The binder covers a surface of a Streptomyces pyridoxamine 5'-phosphate oxidase N-terminal domain-containing protein where helices, strands and loops present many arginines alongside tryptophans and smaller nonpolar side chains.

Target sequence: MMPEELRHGRYVSLTTFRKNGTGVATPVWYATEGSELYVWTRSDSWKVKRLLGDPRVEVAVCDLRGNVADGAERFAGTGRLVEGEELRRIRRLLSRKYTWQYWLTDVPAMIVRLGRRPHTGIVVTF

The starting design is an 89-residue minibinder that meets this surface with two helices: SFENLSPRRRRLIAFFGRHFRDHRSYFQDRLRQFQETARRLEAARARGTAESRKEAAWHKEDLGVLAEGMEIHAFRMIGLAFAMYLIAQ

Computed backbone of the complex, before any changes:
């Protein structure tokens, strides 16, 4: 069951785990639909590498810096990596939520890097 | 010049300017964290033990994560600056 607190936030702190069990939390853009939470990230990111070894995640609403308010609940879940049509759907959901911010980030990055880096979707279930 | 722009264009530049300053602040915060983590990495390498080499590897991972965050805010600032430049034309 998807926690209601996650439906209204701008960012979540997504925790993924190292081999030794240590959590690494980073703030990410996200979207929700039904009982699932979605993240779109680069395929070569450390969070994707960690999820390949350990599918556990923790999620909490945070600010852009990753600060979680005192008393905010942290929700345990499972992340799976997706590509193809699921990835395109996640991208569409995120582009609708973040609108002009999404385009400002994506366009300059394409110009500077002379192309797009591969991306991966993360689907979080609780 | 800014005075020669319509009121609507001036408001758009001010709006994007506020967002630009927010991303600059977040970039600076991540840069401070990056510098602190880099000092910790150097200290761990200087100790040279097997345990401190493991610590150094995790500091290196943390630097990568911080660099990813700085990259995101830097591109947002570039996009915002370019948008303001175009509006001013």
């Amino acid at each position: 069951m998807m926690p209601e607190e996650l439906r209204h936030g701008r960012y979540v702190s997504l925790t993924t785990f190292r081999k030794n069990g240590t959590g690494v939390a980073t703030p990410v853009w996200y979207a929700t639909e039904g009982s699932e939470l979605y993240v779109w990230t680069r395929s070569d990111s450390w969070k994707v590498k960690r999820l390949l070894g350990d599918p556990r995640v923790e999620v909490a609403v945070c600010d852009l810096r990753g600060n979680v308010a005192d008393g905010a609940e942290r929700f345990a879940g499972t992340g799976r990596l997706v590509e193809g049509e699921e990835l395109r759907r996640i991208r569409r959901l995120l582009s609708r939520k973040y609108t002009w911010q999404y385009w400002l980030t994506d366009v300059p990055a394409m110009i500077v890097r002379l192309g797009r880096r591969p991306h991966t979707g993360i689907v979080v279930t609780f | 010049s800014f005075e020669n722009l319509s009121p609507r264009r001036r408001r758009l530049i001010a709006f994007f300017g506020r967002h630009f300053r927010d991303h600059r602040s977040y970039f600076q915060d991540r840069l401070r964290q990056f510098q602190e983590t880099a000092r910790r990495l150097e200290a761990a390498r200087a100790r040279g033990t097997a345990e401190s080499r493991k610590e150094a590897a995790w500091h290196k991972e943390d630097l990568g994560v911080l660099a990813e965050g700085m990259e995101i805010h830097a591109f947002r600032m570039i996009g915002l600056a370019f948008a303001m430049y175009l509006i001013a034309q």

Every structure and binding outcome here is a computer prediction, not a measurement. Each variant is made from and compared with the reference, the best design so far. Replacements are always in the binder.

What does Y26M/E68V do, when Tyr26 on the first helix rests against target Leu64 and Arg65, and Glu68 on the second pairs with target Arg42 and touches Ser45?

Prediction: Together they diminish binding, and the complex cannot be modelled reliably. The lost salt bridge may matter, but the two effects cannot be separated.

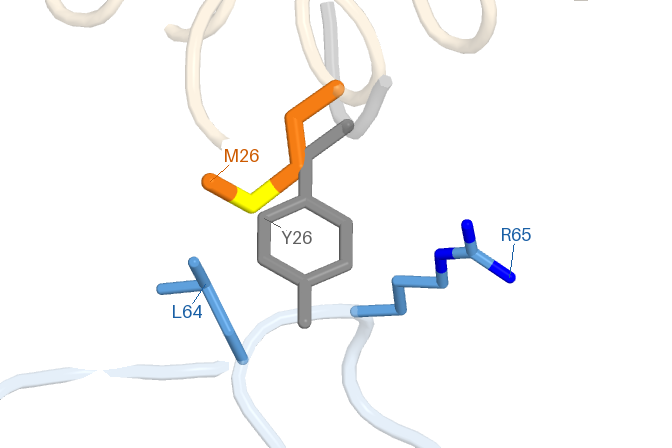
Y26M overlaid on the reference pose, with the old side chain gray, the new one orange, and target Leu64 and Arg65 blue. Throughout, dashed lines are the polar contacts of just the one model drawn; a bond that most other predictions lack is treated as absent in the text.

Binder Arg76, on the second helix, lies against target Trp29. How does R76M fare?

Prediction: Binding diminishes, with no dependable pose. Methionine is long but uncharged, so an attraction between a cation and the aromatic ring may be lost.

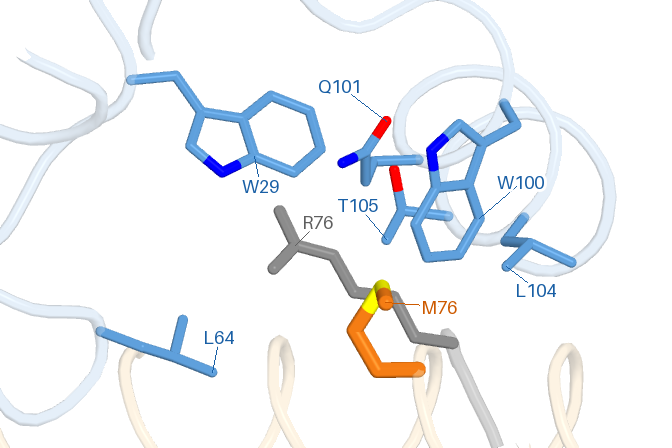
R76M with target Trp29, Trp100 and Thr105.

What about E68I alone, at the glutamate that meets target Arg42 and Ser45?

Prediction: It greatly diminishes binding and leaves the binder's placement uncertain. Both variants with a branched hydrocarbon here lose ground, suggesting that this basic patch prefers an acid.

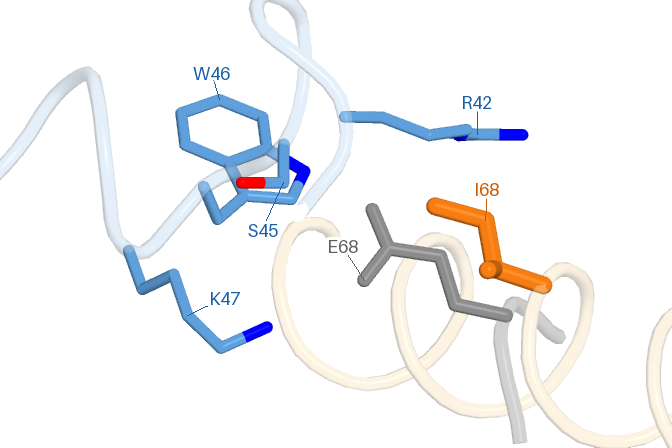
E68I overlaid on the reference pose, near target Arg42, Ser45 and Lys47.

On the second helix, Glu61 forms salt bridges with target Arg18 and Arg50 and leans on Trp46. What follows from E61V?

Prediction: Binding is sharply diminished. No trustworthy structure emerges, but valine cannot balance either arginine's charge, which is the likely cost.

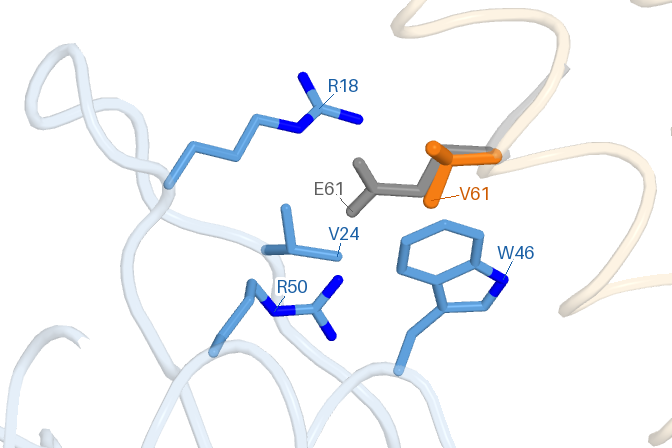
E61V overlaid on the reference pose, near target Arg18, Trp46 and Arg50.

Further along that helix, Glu71 bridges target Arg42 and Arg113. What does E71Y bring?

Prediction: Tyrosine diminishes binding greatly, and its contacts are unresolved. A neutral hydroxyl on a bulky ring is probably a poor substitute for a carboxylate between two cations.

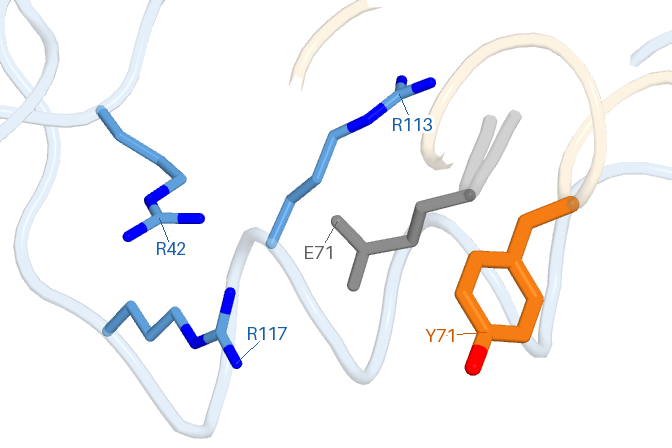
E71Y with target Arg42, Arg113 and Arg117.

How about R30V/E61D, which changes a first-helix arginine touching target Arg65 and shortens the acid paired with target Arg18 and Arg50?

Prediction: This variant diminishes binding and yields no reliable pose. Aspartate may lack the reach, though losing binder Arg30 could also be responsible.

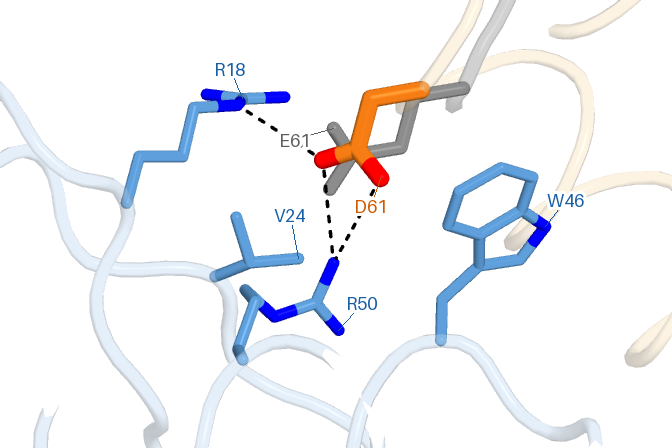
E61D with target Arg18, Trp46 and Arg50.

Phe75, on the second helix, covers target Pro108, Ala109, Val112 and Arg113. What happens with F75L?

Prediction: Binding is about unchanged, and the reference stays. Leucine touches only Ala109, so the ring's broader coverage seems dispensable.

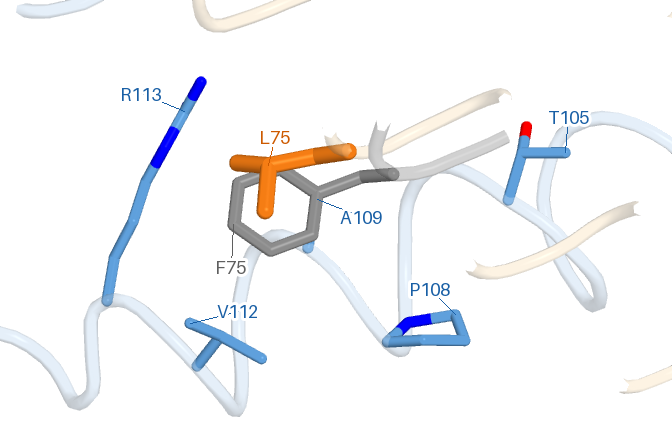
F75L with target Pro108, Ala109, Val112 and Arg113.

And F75Y, which adds a hydroxyl to the ring on that same target patch?

Prediction: Binding holds level, and phenylalanine is kept. Tyrosine meets target Ala109 and Val112, apparently supplying enough nonpolar surface.

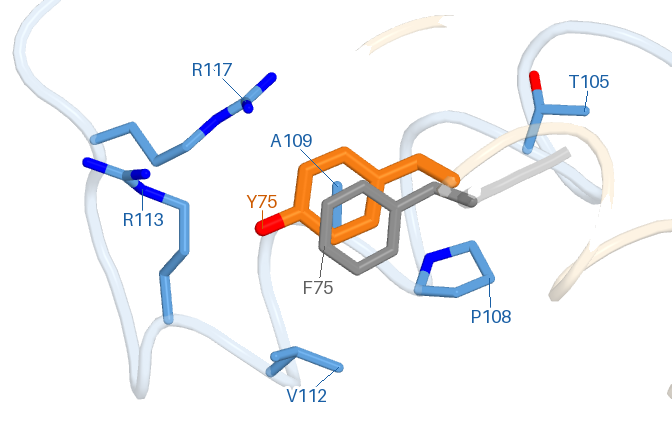
F75Y with target Pro108, Ala109, Val112 and Arg113.

Early in the second helix, Trp58 rests on target Arg18 and Asn20. What is the effect of W58Q?

Prediction: Glutamine diminishes binding, leaving the arrangement in doubt. Its polar amide may be less suited to lying along the arginine's hydrocarbon stem.

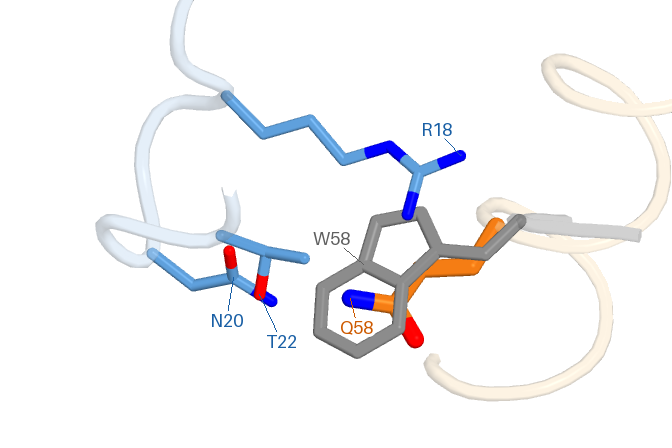
W58Q with target Arg18 and Asn20.

In the middle of that helix, Val65 touches target Trp46, while Gly69 has no steady partner. What comes of V65D/G69Q?

Prediction: The pair greatly boosts binding and becomes the reference. Binder Asp65 forms a salt bridge with target Arg50, against which binder Glu61 now also packs, while Gln69 only grazes target Thr26 and Pro27. The added charge pair is a plausible cause, although neither replacement is tested alone.

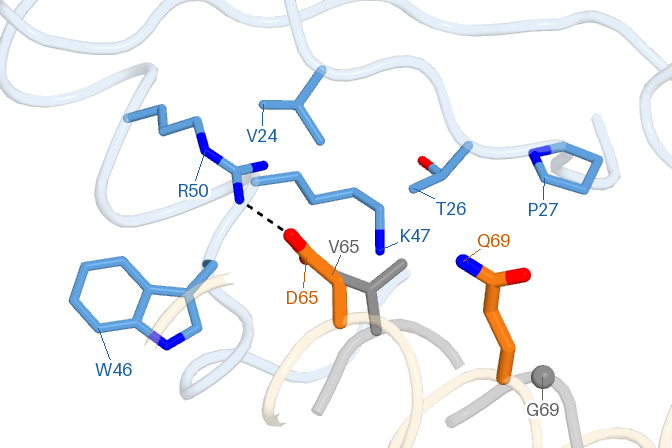
V65D/G69Q with target Thr26, Pro27, Trp46 and Arg50.

Gly79, on the second helix, sits just within reach of target Leu104 and Pro108. What if G79V gives it a side chain?

Prediction: Binding diminishes steeply. Valine contacts both residues and binder Trp58 gains a backbone hydrogen bond to target Arg18, but binder Ala83 loses its packing with target Leu104, as does Glu61 with target Arg50. The added bulk probably shifts a closely seated helix.

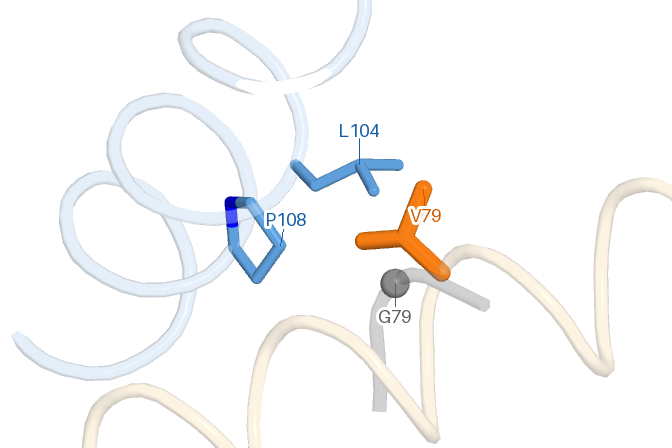
G79V with target Leu104 and Pro108.

In this reference, Phe75 covers target Pro108, Ala109 and Val112, and Arg76 meets target Trp29 and Thr105. How does F75H/R76K compare?

Prediction: It diminishes binding. Histidine touches target Ala109 and hydrogen-bonds to Arg113, lysine keeps both partners, and binder Arg30, Asp65 and Gln69 gain contacts. These changes do not readily explain the decline or assign it to one replacement.

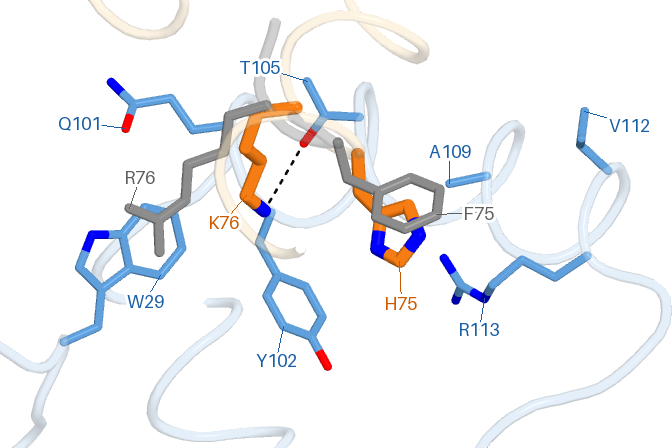
F75H/R76K with target Trp29, Thr105, Ala109 and Arg113.

What does W58I do where tryptophan lies against target Arg18 and Asn20?

Prediction: Isoleucine boosts binding and is carried into the reference. It only brushes those residues, so the contacts do not account for the gain. Given the glutamine result, a compact nonpolar side chain may suit the site.

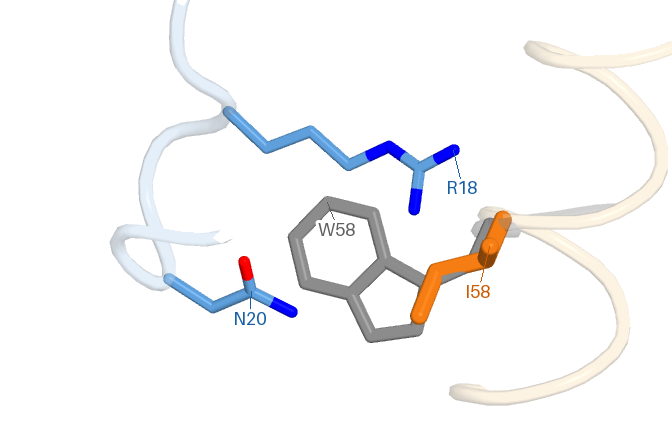
W58I with target Arg18 and Asn20.

Asp22 on the first helix skims target Leu64 and Arg65, while Phe75 still covers target Pro108, Ala109 and Val112. Where does D22E/F75Y lead?

Prediction: There is no appreciable change in binding, and the reference stands. Both new side chains reproduce the old contacts, as might be expected of conservative replacements.

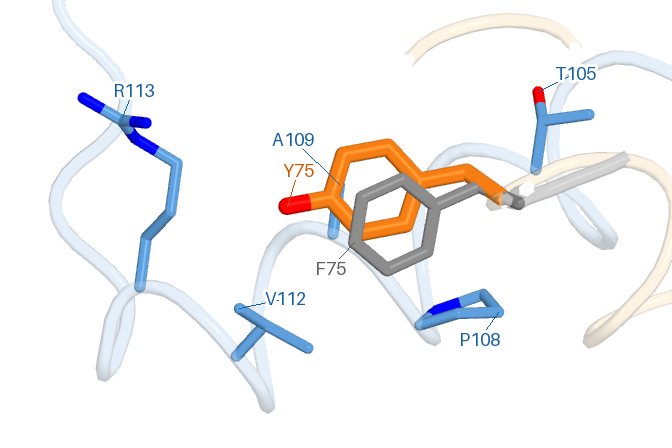
F75Y with target Pro108, Ala109 and Val112.

Binder Asp65 pairs with target Arg50. What results from D65Y?

Prediction: Binding is greatly diminished, and no credible pose remains. Tyrosine removes the charge and adds bulk, which supports a preference for a small acid here.

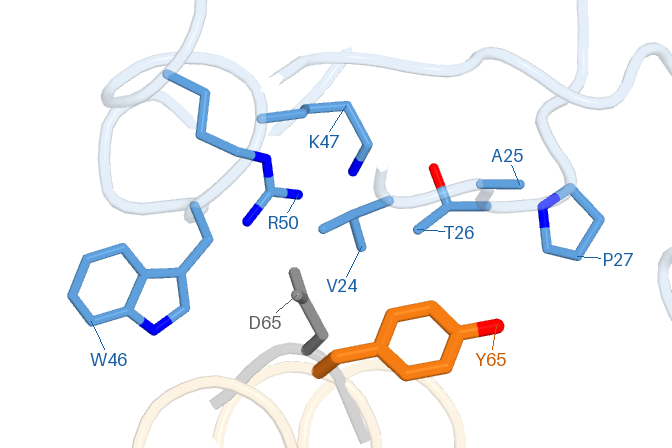
D65Y with target Trp46, Lys47 and Arg50.

What about E61F, which puts a ring where glutamate meets target Arg18, Trp46 and Arg50?

Prediction: The ring strongly diminishes binding, with the geometry left unsettled. As with valine, losing the salt bridges is the probable reason.

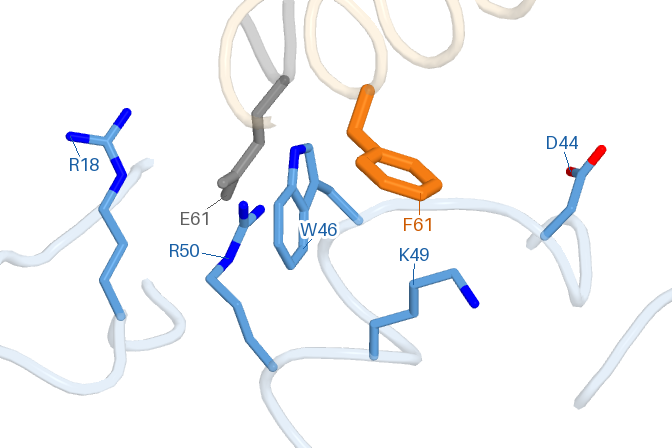
E61F with target Arg18, Trp46 and Arg50.

On the first helix, Tyr26 now rests on target Arg65 alone. How does Y26V do?

Prediction: It boosts binding, and this variant becomes the reference. Valine packs against both Leu64 and Arg65 of the target, perhaps because a shorter side chain fits more snugly against their loop.

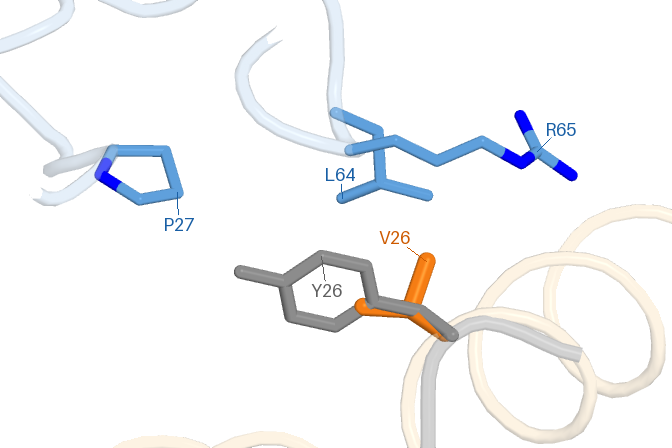
Y26V with target Pro27, Leu64 and Arg65.

With Phe75 on target Pro108, Ala109 and Val112, what does F75L do in this reference?

Prediction: Binding stays much the same, so leucine is not adopted. It retains target Pro108 and Ala109, again suggesting that partial coverage suffices.

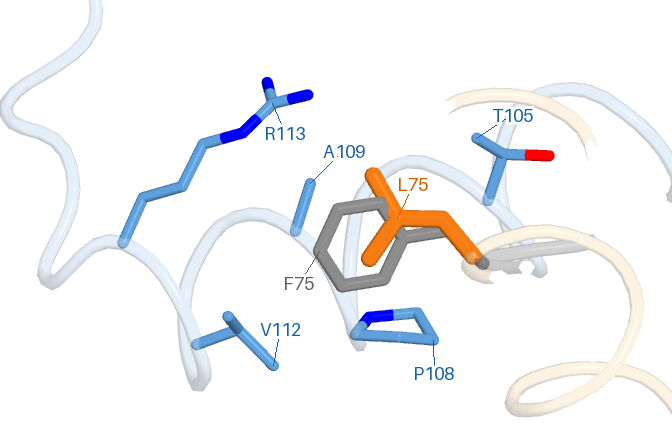
F75L with target Pro108, Ala109 and Val112.

Binder Gln69 makes only glancing contact with target Thr26 and Pro27. What is the effect of Q69L?

Prediction: Binding is essentially steady, and glutamine remains. Leucine settles against target Pro27 and binder Asp29 gains a salt bridge to target Arg65, while binder Glu61 loses packing with target Arg18. These shifts may cancel, and the amide appears unnecessary.

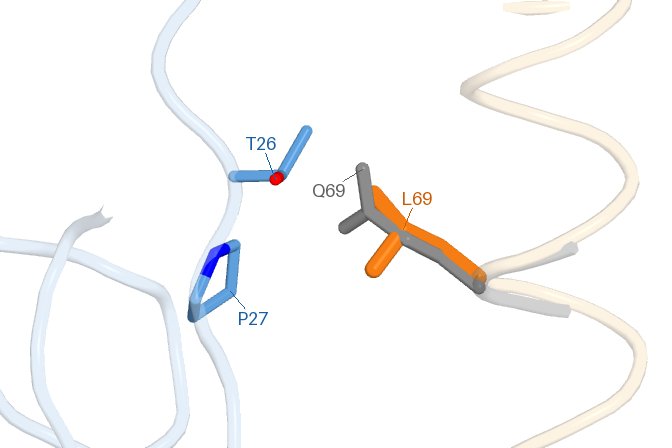
Q69L with target Thr26 and Pro27.

The best design overall carries Y26V/W58I/V65D/G69Q, which together are predicted to boost binding greatly over the start, with a confidently modelled interface: SFENLSPRRRRLIAFFGRHFRDHRSVFQDRLRQFQETARRLEAARARGTAESRKEAAIHKEDLGDLAEQMEIHAFRMIGLAFAMYLIAQ

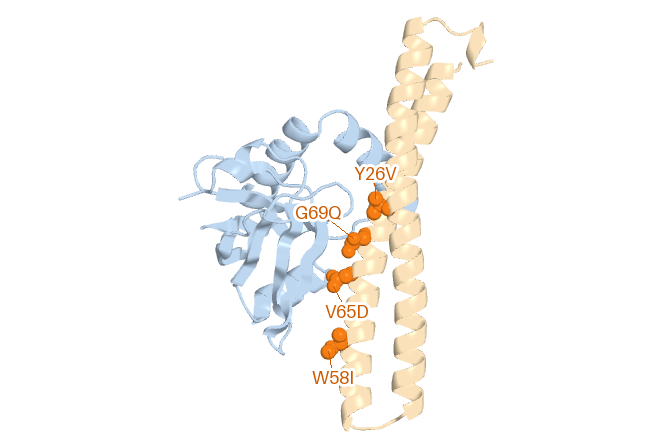
The whole final complex, with the target pale blue, the binder pale orange, and the side chains that differ from the start as orange spheres.

The predictions favor, above all, a line of acids on the binder's second helix facing the target's positive charges. In the final model, Glu61 pairs with target Arg18 and Arg50, Asp65 with target Arg50, and Glu71 with target Arg42 and Arg113. Glu68, which initially meets target Arg42, pairs with target Lys47 and hydrogen-bonds to Thr41. Binder Asp62 also pairs with target Arg18, though it is never varied.

Around these acids, the favored binder residues are compact and nonpolar at 26 and 58, arginine at 76 against target Trp29, and glycine at 79, where the helix passes close to the target. Binder position 75 accepts phenylalanine, tyrosine or leucine, and 69 takes glutamine or leucine. Binder Phe15, Phe16, His19 and Leu80 gather around target Trp100, but their importance is untested. The predictions argue against trading the tested interface acids for hydrophobic or aromatic side chains, placing glutamine at 58, removing the charge at 76, or adding bulk at 79.